The target was a bacterial 2,3,4,5-tetrahydropyridine-2,6-dicarboxylate N-acetyltransferase, an enzyme of lysine biosynthesis, or possibly just one domain of it. Its site was a largely nonpolar surface of strands and loops, where alanines and glycines lay among larger aromatic and aliphatic residues, with an arginine and a lysine adding charge.

Target sequence: MKAKLDKTNPKGVHIGAGTYIAFGSVILTHDMCRAIHKDVKIGENCFIGGNSIIMPGVTLGDSCIVAAGAVVTKDVSSGTIVAGNPAVVIRENIKTKALGILINE

Starting minibinder, 84 residues: SEREYSGEHVILILEFLADLLMEQGEERLAERVERFMMRMTRDLMKDPNLRMRIIRDGDTATLRVRDESVTVSAEDVERVLNMQ

Computed backbone of the complex, before any changes:
Amino acid sequence: MKAKLDKTNPKGVHIGAGTYIAFGSVILTHDMCRAIHKDVKIGENCFIGGNSIIMPGVTLGDSCIVAAGAVVTKDVSSGTIVAGNPAVVIRENIKTKALGILINE
Amino acid sequence: SEREYSGEHVILILEFLADLLMEQGEERLAERVERFMMRMTRDLMKDPNLRMRIIRDGDTATLRVRDESVTVSAEDVERVLNMQ
Repeated sequence: MKAKLDKTNPKGVHIGAGTYIAFGSVILTHDMCRAIHKDVKIGENCFIGGNSIIMPGVTLGDSCIVAAGAVVTKDVSSGTIVAGNPAVVIRENIKTKALGILINE
Repeated sequence: SEREYSGEHVILILEFLADLLMEQGEERLAERVERFMMRMTRDLMKDPNLRMRIIRDGDTATLRVRDESVTVSAEDVERVLNMQ
């Protein structure tokens, strides 16, 4: 596995079916500023891009795409593409199938 | 041959391509694709109509956005496109 999960709370990461996590991405569940653990929840059919970071306590909906290198500091609604550090919305109302692959109409 | 893709597809195609190259042990080429991808993501944030062309020439394929490009094997690109 090339993605890194926060080993201090491995049960705090919840990932829905069909979601793909690319190499080098980091999902953090430890709030170092408060020395507490906050669960991360990621929905179904998402794509978590390479070398991205998901901060503690973040919830991603279904069919989300996190672009490479993004630092996700806030919740992301279903059907949304986010990019940048801190991550911002660049697309909304997308639909995906497994692995975050886009479905065109 | 030449195919053109919109911005959200650019993100996914490049992401899967870089991942495939890393799995194959092509670390230097994967890094080159990653750097190209990071630049294209920034450009997409500024221009939502950004498009990528994929130009196949024999055993290679060139992925081009404006004046920037990266060239990889055509087989690897076809694998990624067939996932789409």

All structures and binding outcomes here were computed predictions, not measurements.

At the start, the binder's first helix laid L12 and F16 against target F47 and I101, with E8, H9, I11, E15, D19 and M22 extending the interface. The second helix contributed M37, M38, L44 and M45. Each step was compared with the parent sequence, meaning the best design up to that point.

The first change was E23I, on helix 1, where the glutamate had grazed target K2. The predicted outcome for binding was a decline. The variant could not be placed reliably on the target, so its contacts offered no explanation. One possibility is that the β-branched isoleucine sat poorly in the helix.

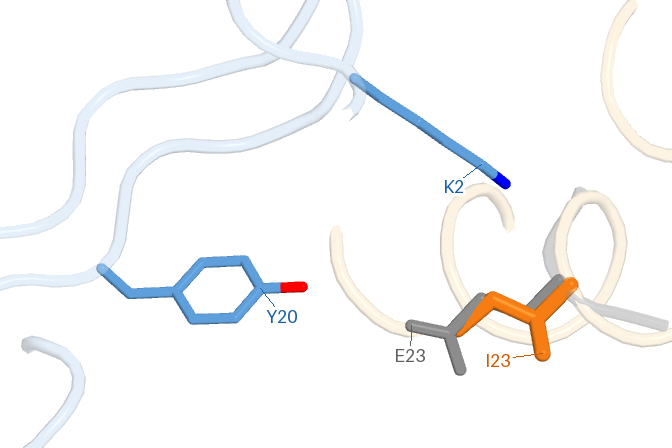
E23I laid onto the parent's pose near target K2 and Y20, with the old side chain gray, the new one orange and target residues blue. The close-ups each come from a single predicted structure, whose polar contacts are dashed; a bond that most other predictions lack is treated as absent in the text.

M37D replaced a helix 2 methionine that had rested against target A68. It appeared beneficial to predicted binding and entered the parent sequence. The aspartate only brushed A68, so no new contact accounted for the gain. Perhaps the shorter side chain let the helix settle more comfortably against that target loop.

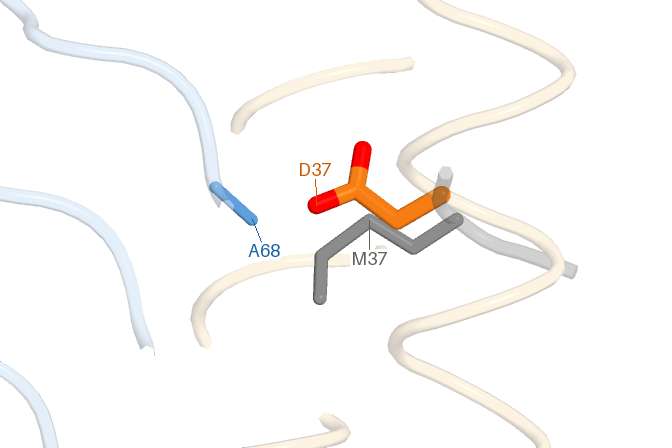
M37D beside target A68.

A18M lengthened a helix 1 alanine that lay against target F23. Introduced into this binder, it was a setback for modelled binding and was dropped. The methionine reached target G50 instead of F23, which suggested that the space beside the aromatic ring suited a methyl group better than a long side chain.

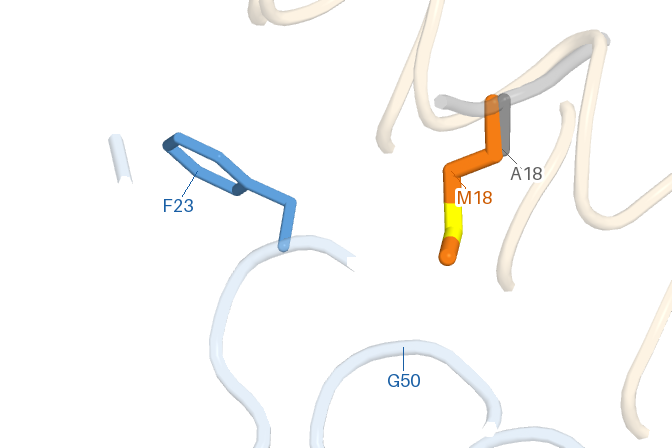
A18M with target F23 and G50.

The next change, E15G, removed a helix 1 side chain that had packed against target F47 and A68 and hydrogen-bonded to the backbone of G50 and A68. The computed result was a large improvement in binding, and the variant became the parent sequence. The glycine made only glancing contact with F47, while binder L12 gained packing against target G100. The glutamate's hydrogen bonds probably had not repaid the cost of burying its charge and bulk, and removing it may have let the helix seat better.

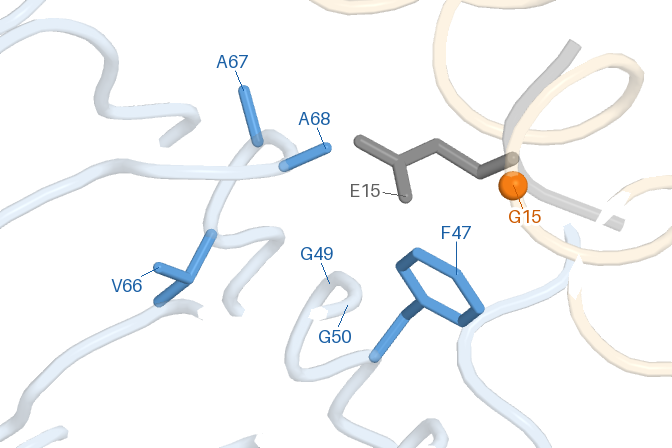
E15G among target F47, G49, G50, V66, A67 and A68.

E31R reversed the charge at a helix 2 position with no persistent target contact. It appeared inconsequential for predicted binding, and the parent sequence stood. The arginine found no stable partner either, as one would expect of a solvent-exposed residue, although binder E34 lost its packing against target G50.

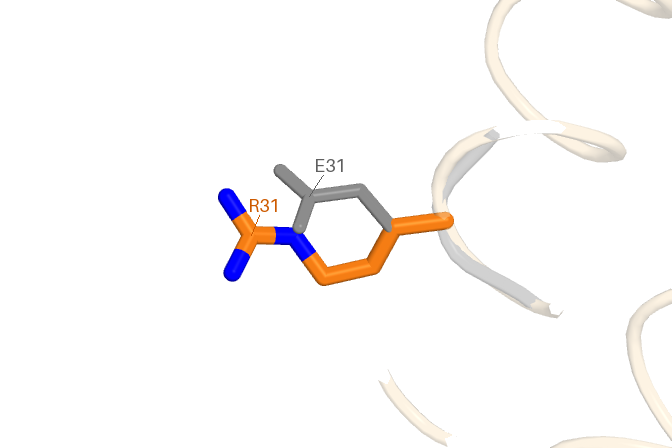
E31R, with no target residue near enough to show.

E34Q neutralized a helix 2 glutamate that, in the parent sequence, lay against target G50 and hydrogen-bonded to N51. In this binder it was predicted to be a neutral change, and it was not kept. The glutamine preserved both interactions and added packing against target F23 and N51. The hydrogen bond apparently did not need a charged partner.

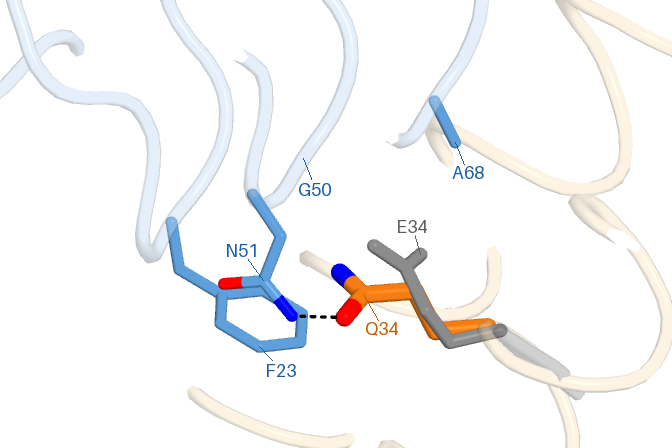
E34Q with target F23, G50, N51 and A68.

Back on helix 1, E8M replaced a glutamate that packed against target I81 and R91 and formed a salt bridge with the arginine. Modelled binding came out about the same, so E8 stayed. The methionine kept the packing without the salt bridge, and binder E23 gained a hydrogen bond to the backbone of target M1. The ion pair may have been worth little, as is common where water competes.

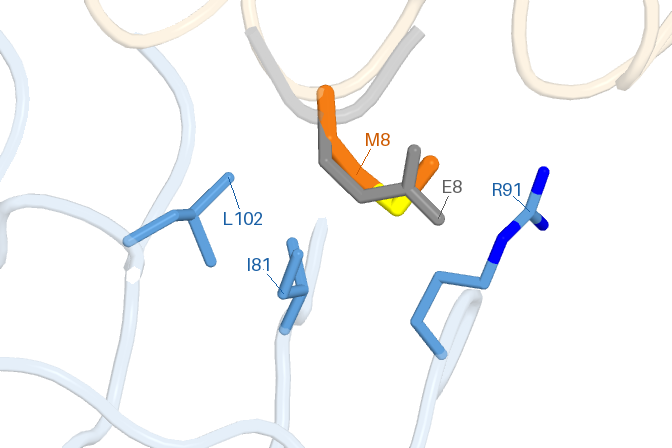
E8M near target I81, R91 and L102.

E8A cut the same glutamate, the partner of target I81 and R91, down to a methyl group. This too appeared to matter little for predicted binding. The alanine merely skimmed target I81, R91, L102 and E105, while binder H9 picked up packing against E105. Even the packing at position 8 seemed dispensable, or easily compensated.

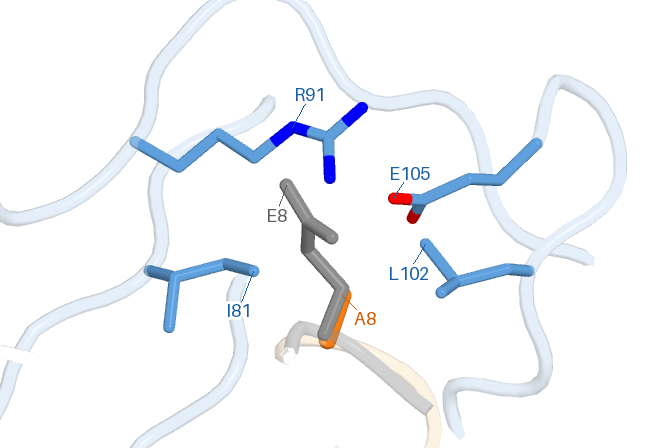
E8A near target I81, R91, L102 and E105.

E8R put a positive charge where the glutamate had paired with target R91. The change was neutral for computed binding, and the parent sequence again stood. The new arginine packed against target I81 and R91 despite bringing like charges close together. Presumably this spot was solvated and flexible enough to soften both attraction and repulsion.

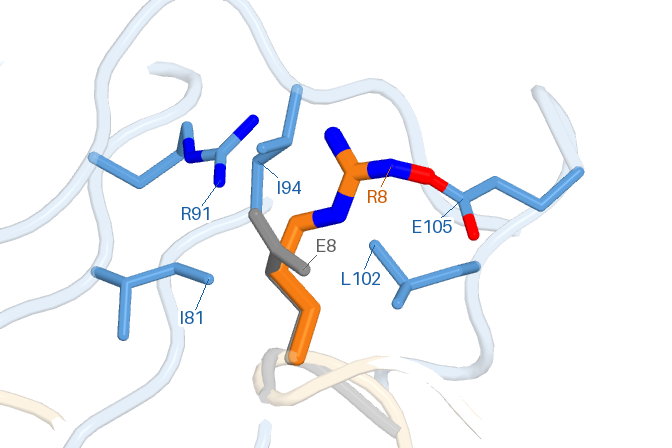
E8R with target I81, R91, I94, L102 and E105.

The next step was E23L, at the helix 1 glutamate that now lightly touched target K4. The prediction was essentially no change in binding, and the glutamate was retained. The leucine held no lasting target contact. Since it was tolerated, the earlier decline with isoleucine was more plausibly a matter of shape than of lost charge.

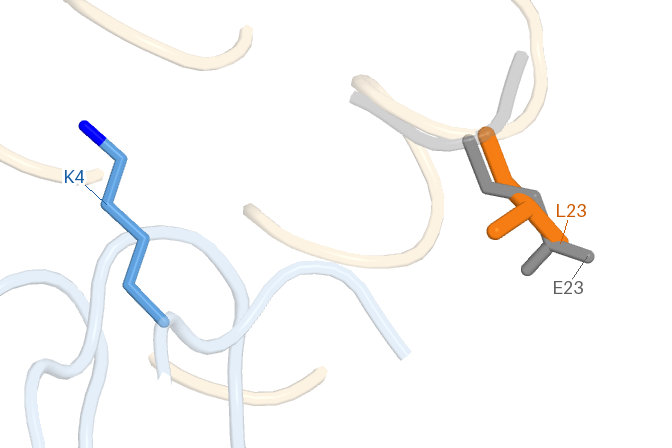
E23L near target K4.

E23Y exchanged that glutamate, with its faint contact to target K4, for an aromatic ring. It appeared inconsequential for modelled binding and was set aside. The tyrosine did not engage the target consistently, so bulk alone seemed harmless here. Like leucine, it lacks a branch at the β carbon.

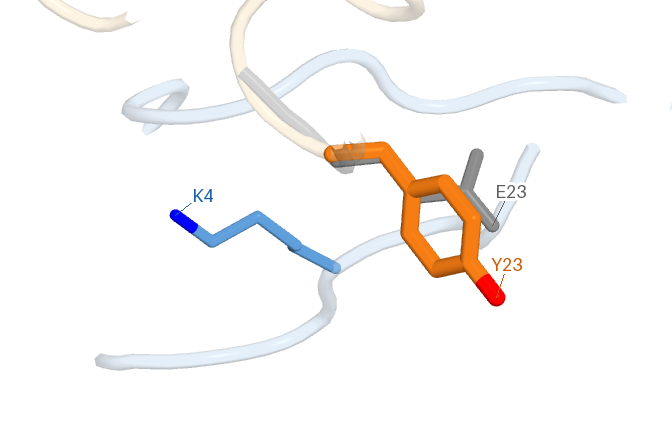
E23Y near target K4.

E34N shortened and neutralized the helix 2 side chain that met target G50 and N51. Introduced into the parent sequence, it was neutral for predicted binding and was not carried forward. The asparagine packed against target F23 and hydrogen-bonded to N51 and the G50 backbone. Binder A18 and E31 also gained packing against F23, and E31 a hydrogen bond to N51. The richer network brought no clear benefit, perhaps because its polar bonds merely replaced bonds to water.

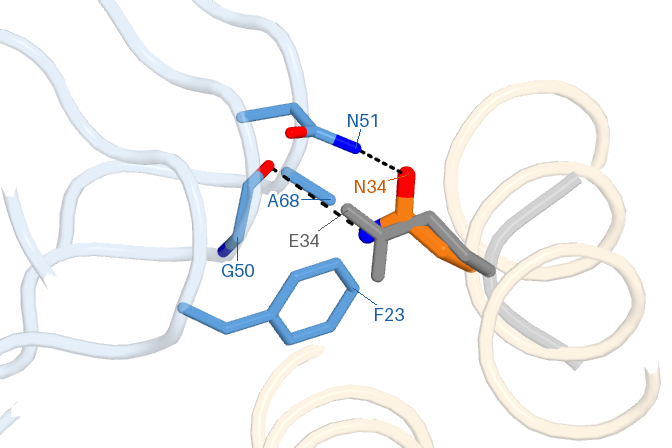
E34N with target F23, G50, N51 and A68.

F16V changed a helix 1 phenylalanine that nestled among target Y20, F47, L99 and I101. The expected effect on binding was a decline, and F16 stayed. The valine still met Y20 and F47 but no longer reached L99 or I101, and new packing of binder Q84 against I101 did not make up the difference. The large ring was probably needed to span this hydrophobic patch, and valine's weaker helix preference may have added to the cost.

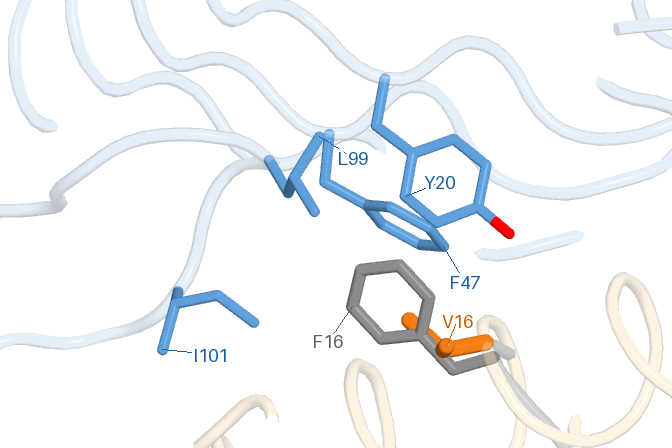
F16V among target Y20, F47, L99 and I101.

D19N altered a helix 1 aspartate that packed against target Y20 and A22 and hydrogen-bonded to Y20 and the F23 backbone. It appeared to make little difference to computed binding and was not adopted. The asparagine kept all these interactions and added packing against F23. Size and hydrogen-bonding geometry likely mattered more here than charge.

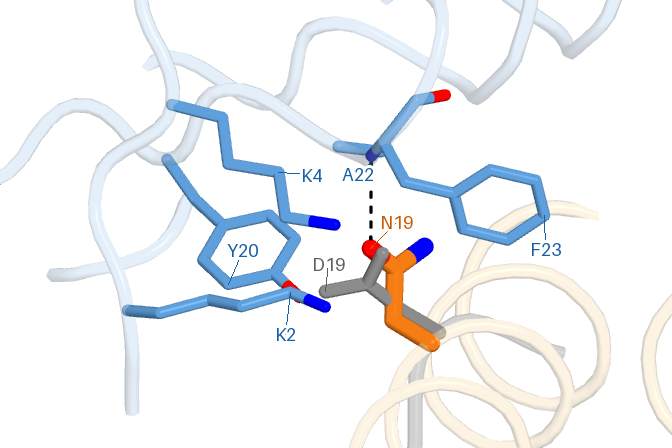
D19N with target K2, K4, Y20, A22 and F23.

V10A trimmed a helix 1 valine that had no sustained contact with the target. In this binder it was an improvement for predicted binding, and it joined the parent sequence. The alanine also stayed off the target, though the backbone of binder Q84 gained a hydrogen bond to target K97. Contacts at position 10 could not explain the result. Alanine's strong helix preference, or altered packing within the binder, may have steadied the binding face.

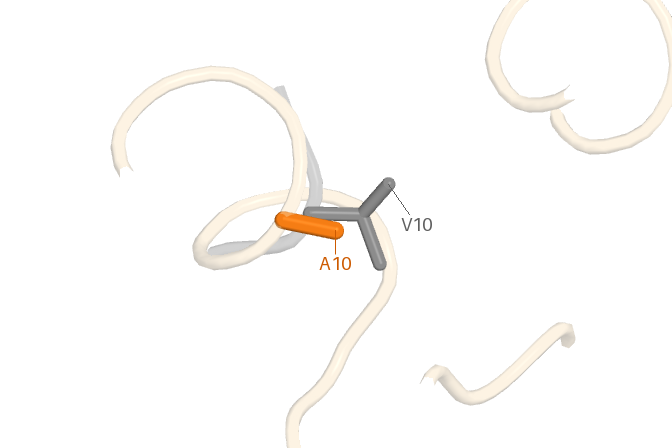
V10A, with no target residue near enough to show.

E34L put a nonpolar side chain in place of the glutamate that touched target G50 and hydrogen-bonded to N51. The modelled outcome was no appreciable change in binding, and E34 remained. The leucine packed against target F23, G50 and N51 without the hydrogen bond, while binder D37 and T41 gained packing against target A68 and A67, respectively. Either that bond contributed little or the added packing offset its loss.

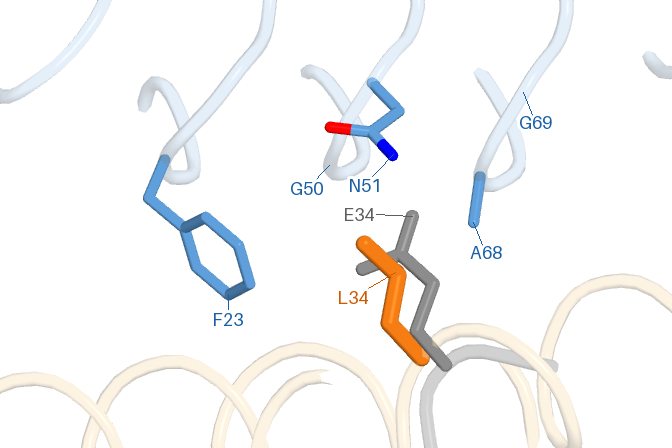
E34L with target F23, G50, N51, A68 and G69.

The best design of the series carried V10A, E15G and M37D. It ranked far above the start in predicted binding, and its interface was modelled with confidence.

Final sequence: SEREYSGEHAILILGFLADLLMEQGEERLAERVERFDMRMTRDLMKDPNLRMRIIRDGDTATLRVRDESVTVSAEDVERVLNMQ

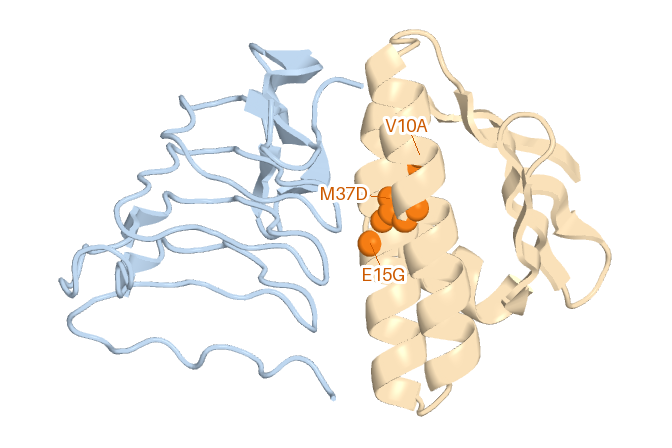
The final complex, with the target pale blue, the binder pale orange and the side chains that differ from the start as orange spheres.

Taken together, the predictions favored a first helix with large hydrophobic side chains at 12 and 16, covering the target patch around F47 and I101. Binder H9, I11 and M22 extended that surface, and a short polar residue at 19, aspartate or asparagine, hydrogen-bonded to target Y20 and the F23 backbone. On helix 2, M38 covered target A68 and G69, L44 met I90, and M45 met A83 and G84. Of these binder positions only 16 and 19 were varied, so the case for the others rested on their modelled contacts.

Near the target's alanine- and glycine-rich loops, the predictions favored small binder residues: glycine over glutamate at 15 above all, alanine over methionine at 18, and aspartate over methionine at 37. Away from the interface, alanine was preferred to valine at 10. Binder positions 8, 31 and 34 tolerated everything tried, and extra contacts there earned no clear gain. The things to avoid were a long charged side chain at 15, even one making hydrogen bonds, methionine's bulk at 18 or 37, shrinking the ring at 16 to valine, and isoleucine at 23.